Substitutions in a minibinder for a TsaA-like domain-containing protein

The target is a TsaA-like domain-containing protein from Hyphomicrobiales.

Target sequence: MAMTEGPGPREGEIAIDLPASFDAGIYFVGRIHTPFASRADCPRSGSDSDAICTVEVFERYAAALRGIEAASHLHVLYWMHLSPRTVLVQRPRHRPELRGAFALRSPVRPNPIALSLCPLLAVDGRILTVRGLGCVDGTALLDIKPHHRDRAAP

Starting binder sequence: SVMEEYEKFVNLMFKGKLTPKQKKEFVSFLKENSGRLKLPPARIKEIESALNKEEAEEVKKAYLQ

The two are predicted to dock like this:
């Protein structure tokens, strides 16, 4: 089934038609606040940011934050809604070779989930201050997992 | 807000730009807000490292469990 009318793949790049139906649903559990008002304002690499950012957890899910302040760092999962979802093989900006989406950290993938490891700086109720998120202000939060600095992390 | 003021101090601290007066202000701020503003143990240690011995002890006492 051919569902896309977007730009064709660049030489050697591969894009697909996605299935007509989804396998599962997702809840957005919060939003991320950064100083970057638009994509043009964001660092070229998300990992290049050292900005202080706020992770806001929606009131409905606030109880899930119990004990979060014990963690030195958080894995923050967020939804990169503006990223292409049909491109499976691309030529990354920093490499000459084509690479599959799963061999890259890029949000260009069928589920444009970004994952960042961020120092947790403070907690005030359902508001978390972290460092090092380079997404657009208002980006949807998917999930948080604690990380302890003295362990190996993915 | 409390979080906004915290962010201002921490940003200065990360840049190494807290003046001695601002360090005293930060300690007073943390003491006043320690019941509400929760800090990971790793952040408390980091803040202590940016302060003199007396100031660091005040912060440590404010966040004592």
């Amino acid at each position: 089934m051919a569902m896309t009318e977007g730009p064709g793949p660049r030489e050697g790049e591969i894009a697909i038609d996605l299935p007509a139906s989804f396998d599962a649903g997702i809840y957005f559990v919060g939003r991320i606040h950064t100083p970057f008002a638009s994509r043009a304002d964001c660092p070229r690499s998300g990992s290049d940011s050292d900005a202080i950012c706020t992770v806001e957890v929606f009131e409905r899910y606030a109880a899930a934050l119990r004990g979060i302040e014990a963690a030195s760092h958080l894995h923050v999962l967020y939804w990169m809604h503006l990223s292409p979802r049909t491109v499976l093989v691309q030529r990354p900006r920093h490499r000459p070779e084509l690479r599959g989406a799963f061999a890259l950290r890029s949000p260009v993938r069928p589920n444009p989930i970004a994952l960042s490891l961020c120092p947790l700086l403070a907690v005030d109720g359902r508001i978390l201050t972290v460092r090092g998120l380079g997404c657009v202000d208002g980006t949807a939060l998917l999930d948080i997992k604690p990380h302890h600095r003295d362990r190996a992390a993915p | 807000s409390v979080m906004e003021e915290y962010e201002k101090f921490v940003n200065l601290m990360f840049k190494g730009k807290l003046t001695p007066k601002q360090k005293k202000e930060f300690v007073s701020f943390l003491k006043e807000n320690s019941g509400r503003l929760k800090l990971p143990p790793a952040r408390i240690k980091e803040i202590e490292s940016a302060l003199n011995k007396e100031e660091a002890e005040e912060v440590k006492k404010a966040y004592l469990q």

All structures and effects of sequence changes described here are inferred from computer predictions, not measured.

1. Does V10M, in the binder's first helix, damage predicted binding to the target? Result: It does; predicted binding suffers greatly. V10 only grazes target I52 and L121, and with methionine the binder has no reliable placement. The longer side chain may not fit beside these residues. The starting design remains the running best.

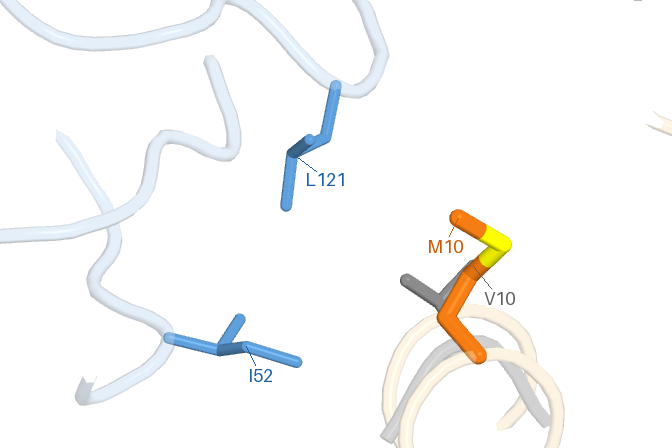
V10M is overlaid on the earlier pose near target I52 and L121, with the old side chain gray, the new one orange and target residues blue. Each close-up shows one of several predicted models, with close polar atoms joined by dashes; only those that persist from model to model count as bonds in the text.

2. Is predicted binding enhanced by the binder loop substitution R36Y? Result: No, it is sharply diminished. R36 lies against target D124 and forms a salt bridge with it, whereas the tyrosine variant cannot be placed with confidence. Losing the positive charge opposite the aspartate is a likely cause, and R36 stays.

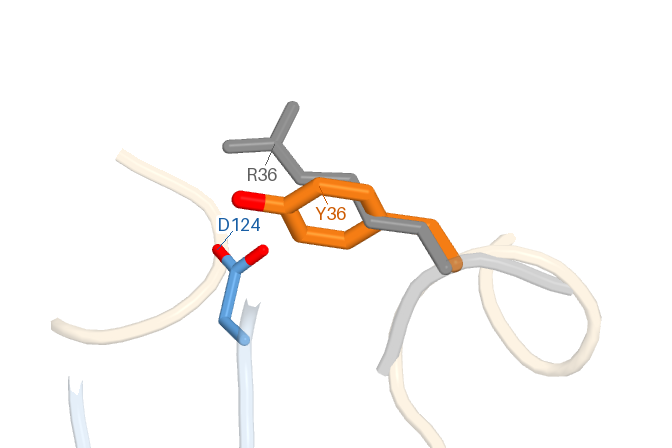
R36Y is overlaid on the earlier pose beside target D124.

3. Does P40F, in the same loop, retain, exceed or fall short of the predicted binding of the running best? Result: It falls far short. P40 rests on target L120, but phenylalanine leaves the binding mode uncertain. Both residues are nonpolar, so proline's compactness or its restraint on the backbone may be what matters.

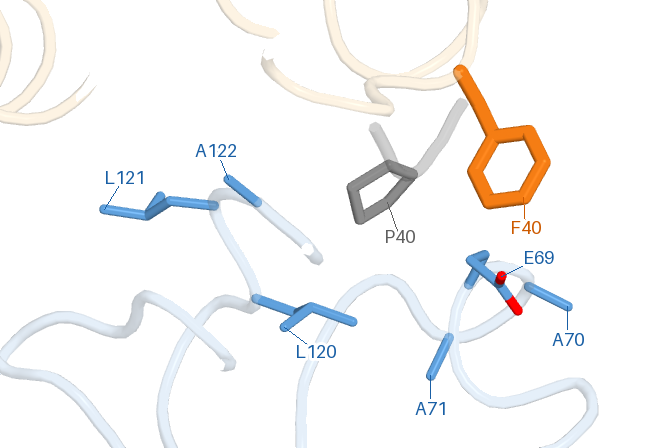
P40F is shown with target E69 to A71 and L120 to A122.

4. Does P40E harm predicted binding? Result: It does, severely. Proline's contact with target L120 again gives way to an uncertain placement. Glutamate brings a charge to a nonpolar contact, but the similar outcome with phenylalanine suggests that losing proline's shape is the shared problem. P40 is kept.

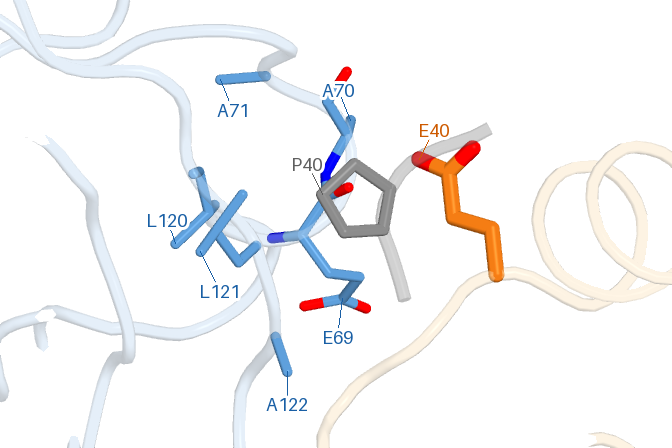
P40E is overlaid on the earlier pose near target E69, L120 and L121.

5. Does E7K, in the binder's first helix, strengthen predicted binding? Result: Yes, it is enhanced. Like glutamate, lysine lies against target I52 and T129 and hydrogen-bonds to T54, so the contacts do not explain the gain. A positive charge may suit the surroundings better than a negative one. E7K joins the running best.

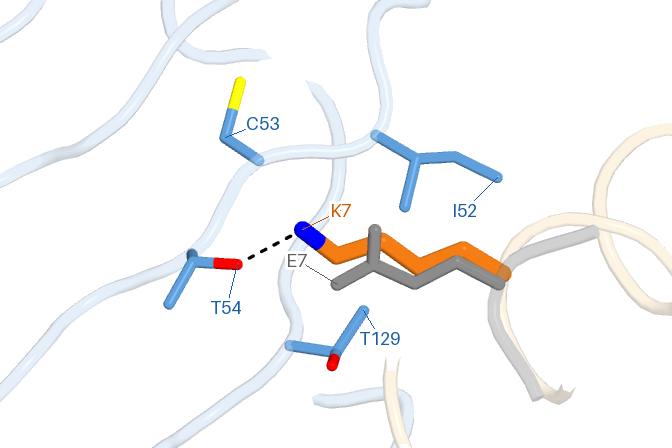
E7K is shown with target I52, T54 and T129.

6. How does the K7Y variant compare with the running best? Result: Its predicted binding falls far short. Tyrosine keeps the contacts with target I52 and T129 and the hydrogen bond to T54, leaving the drop unexplained. Since glutamate and lysine both fare better, the site may prefer a flexible chain to a bulky ring. K7 stays.

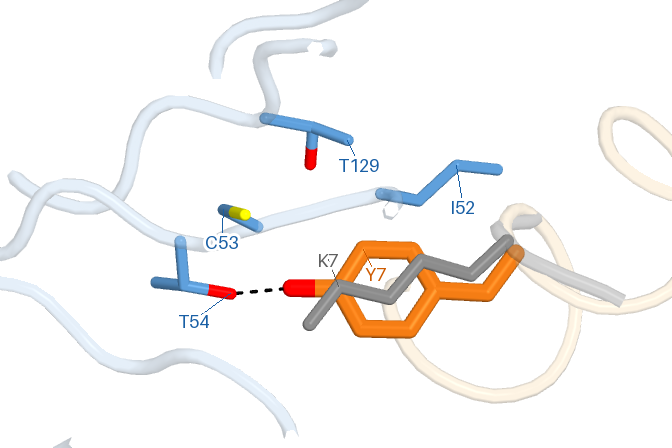
K7Y is shown with target I52, T54 and T129.

7. Does F14T, further along the first helix, damage predicted binding? Result: It does, and by a wide margin. F14 sits against target I52, L121 and R131. With threonine the binder adopts a different pose, in which T14 touches target T54 and hydrogen-bonds to T129. The large ring probably helps hold the original arrangement, and it is kept.

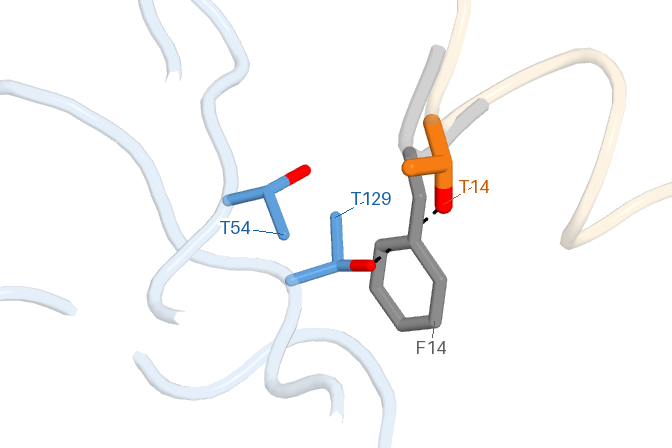
F14T is shown with target T54 and T129, with the old binder overlaid on the new pose.

8. Is predicted binding enhanced by K45R, in the binder's third helix? Result: No, it is essentially unaltered. Neither lysine nor arginine makes a consistent contact with the target, and the charge is conserved, which fits the lack of effect. The substitution is not carried forward.

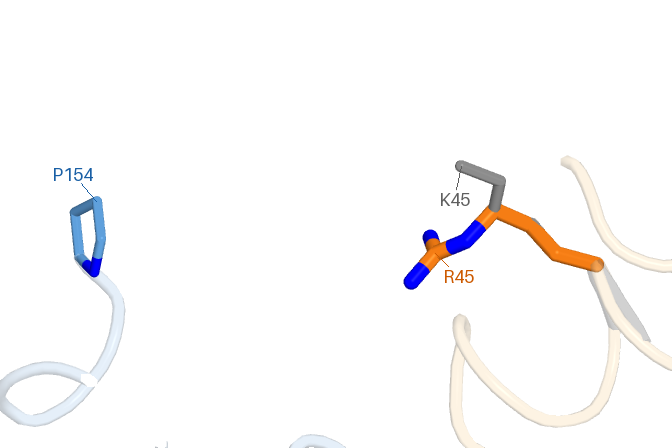
K45R is shown with target P154.

9. Does R43K, also in the third helix, retain, exceed or fall short of the predicted binding of the running best? Result: It falls far short. R43 hydrogen-bonds to the backbone of target S72 and L120 and lies against L120 and L121. With lysine, no dependable pose emerges. Positive charge alone is evidently insufficient, and arginine's broad, flat end may supply contacts that lysine cannot.

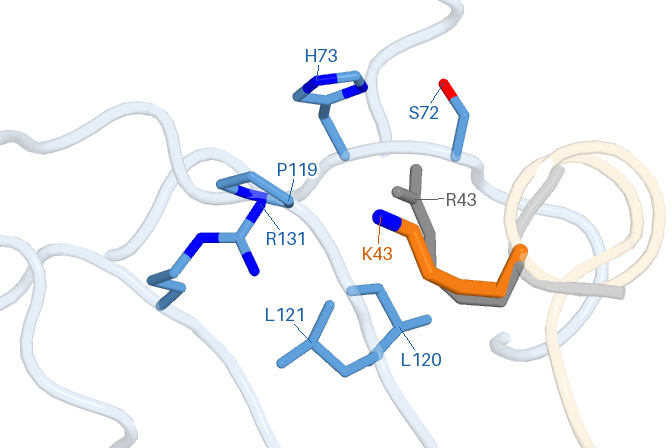
R43K is shown with nearby target residues, including S72, L120 and L121.

10. Does the loop substitution R36M weaken predicted binding? Result: It does, greatly. Methionine still touches target D124 but cannot form arginine's salt bridge. Together with R36Y, this suggests that the charge pairing matters more than simply filling the space. R36 remains in the running best.

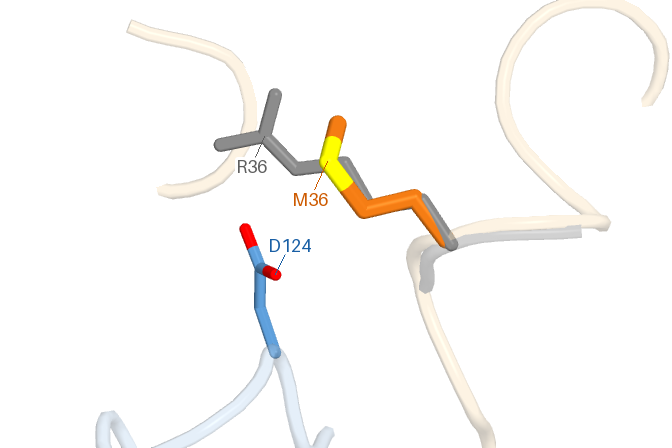
R36M is shown beside target D124.

11. Does V2I, at the start of the binder's first helix, improve predicted binding? Result: No, it stays about the same. Valine and isoleucine both just brush target D124, so the extra carbon seems to find little to do at the edge of the interface. V2 is kept.

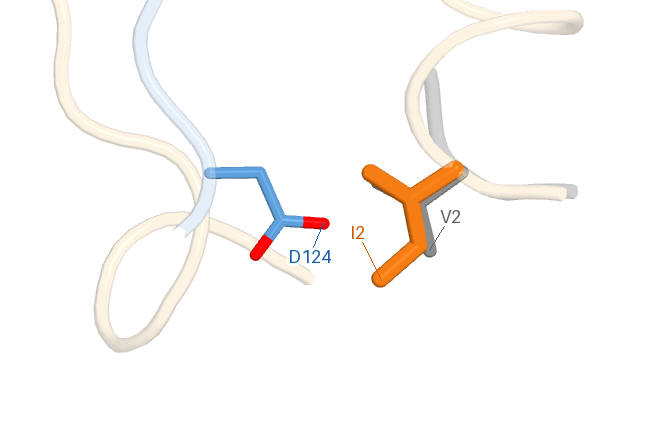
V2I is shown beside target D124.

12. Where does the F14Q variant stand against the running best? Result: It falls short in predicted binding. Glutamine keeps contact with target R131 and hydrogen-bonds to it and to D50, but loses phenylalanine's contacts with I52 and L121. Binder R43 also loses its hydrogen bond to the target S72 backbone and comes close to the like-charged R131. The new polar bonds apparently cannot make up for these changes, and F14 stays.

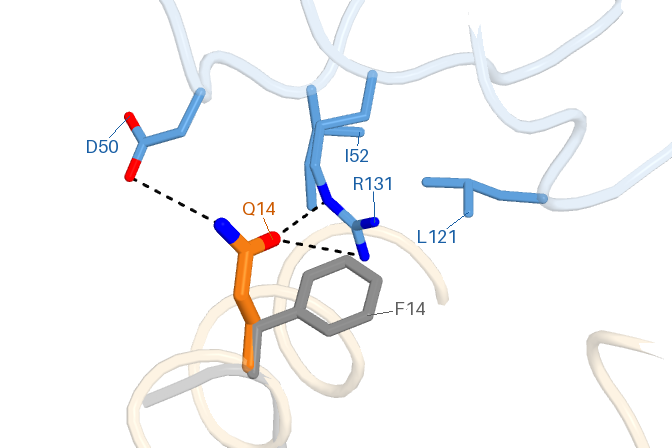
F14Q is shown with target D50, I52, L121 and R131.

13. Does F14I damage predicted binding? Result: It does; predicted binding suffers badly. Where phenylalanine spans target I52, L121 and R131, isoleucine leaves the binder without a credible pose. Being hydrophobic is therefore not enough. All three replacements tried here lack the ring, whose reach and flat face are probably what this patch needs.

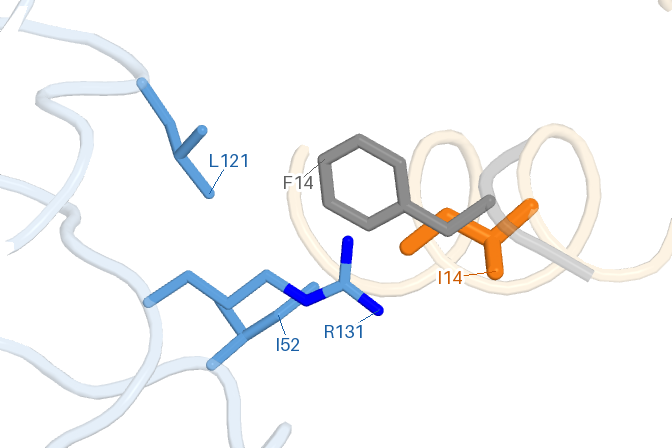
F14I is overlaid on the earlier pose near target I52, L121 and R131.

14. Is predicted binding enhanced by L37W, in the binder's loop? Result: No, it is diminished. Leucine touches target A122, whereas tryptophan lies against D124. Binder M3 also loses contacts with target A122, I127 and T129, suggesting that the large ring disturbs the packing of the neighbouring first helix. L37 is kept.

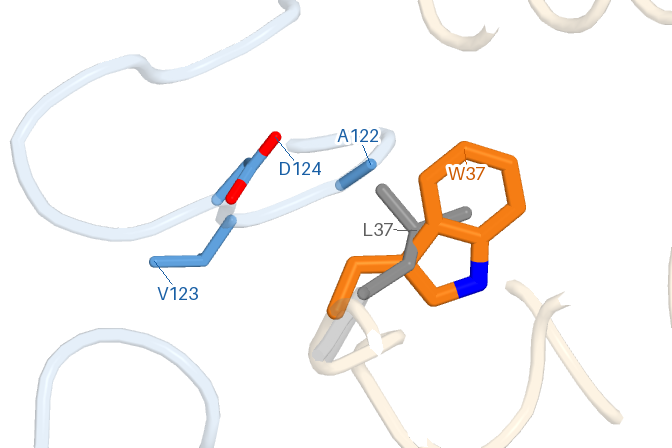
L37W is shown with target A122, V123 and D124.

15. Does R43F, in the third helix, retain, exceed or fall short of the predicted binding of the running best? Result: It exceeds it. Phenylalanine gives up arginine's hydrogen bonds to the target S72 and L120 backbone and its packing against L120. It keeps the contact with target L121, which binder P40 now touches too. Better nonpolar cover of L121 may outweigh the lost bonds, a compensation lysine would not offer. R43F joins the running best.

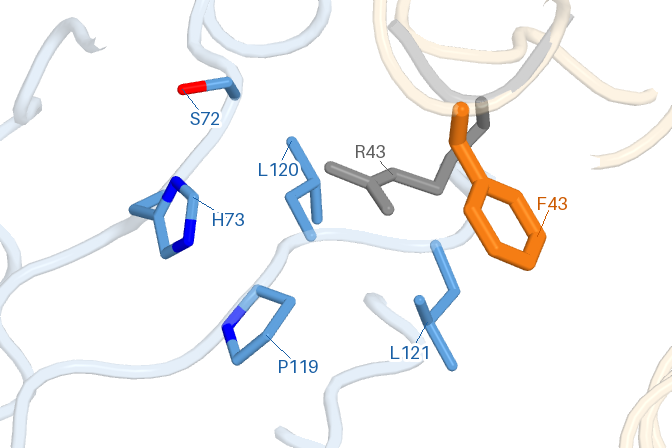
R43F is shown with nearby target residues, including S72, L120 and L121.

16. Does F43Y damage predicted binding? Result: It does, heavily. Phenylalanine rests on target L121, but tyrosine finds no lasting contact and the binder shifts. Binder F14 loses target I52 and L121, and binder P40 loses L121 as well. The added hydroxyl may be hard to accommodate in the position the ring occupies. F43 stays.

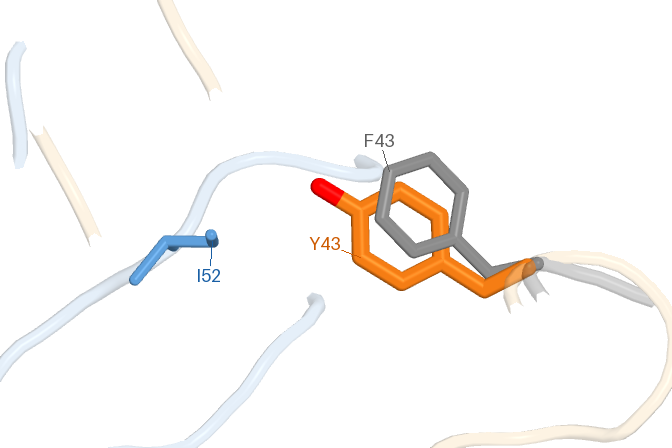
F43Y is shown with target I52, with the old binder overlaid on the new pose.

The best design overall carries E7K and R43F. Its predicted binding is far better than that of the starting design, and its interface is modelled with confidence.

Final binder sequence: SVMEEYKKFVNLMFKGKLTPKQKKEFVSFLKENSGRLKLPPAFIKEIESALNKEEAEEVKKAYLQ

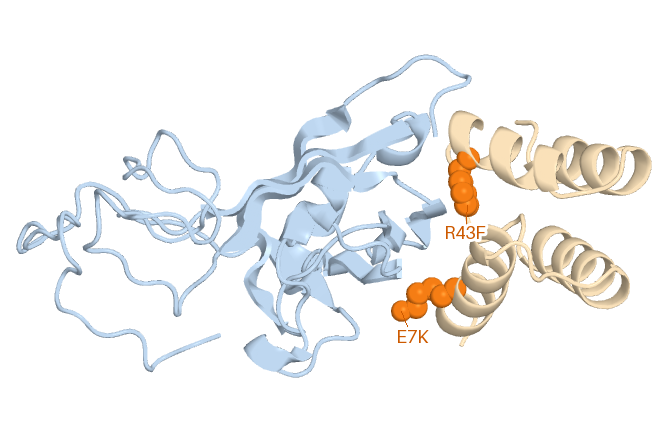
The whole final complex shows the target in pale blue, the binder in pale orange and the substituted side chains, K7 and F43, as orange spheres.

What does this target want from a binder? The predictions favor nonpolar cover of the strand residues I52 and L121 on the target. Binder F14 spans both, V10 meets I52, and P40 and F43 gather on L121, with P40 also touching L120. The preferred side chains are phenylalanine at 14 and 43, a small valine at 10 and proline at 40.

Around this patch, the predictions favor arginine at binder position 36, paired with target D124, and lysine at 7, lying along target I52 and T129 and hydrogen-bonding to T54. Binder Y6 hydrogen-bonds to the target L121 backbone, and binder K38 makes a backbone-to-backbone bond with target V123. Binder M3 touches target D124 and I127, while binder L39 and A42 meet target A122 and S72, respectively. These five positions were not varied, so their preferences are unknown.

The predictions argue against added bulk at binder positions 7, 10, 37 and 40, glutamate at 40, an uncharged residue at 36, a smaller non-aromatic side chain at 14, and lysine or tyrosine at 43. Conservative changes make little computed difference at the peripheral positions 2 and 45, but within the interface even one added hydroxyl can bring a large predicted loss.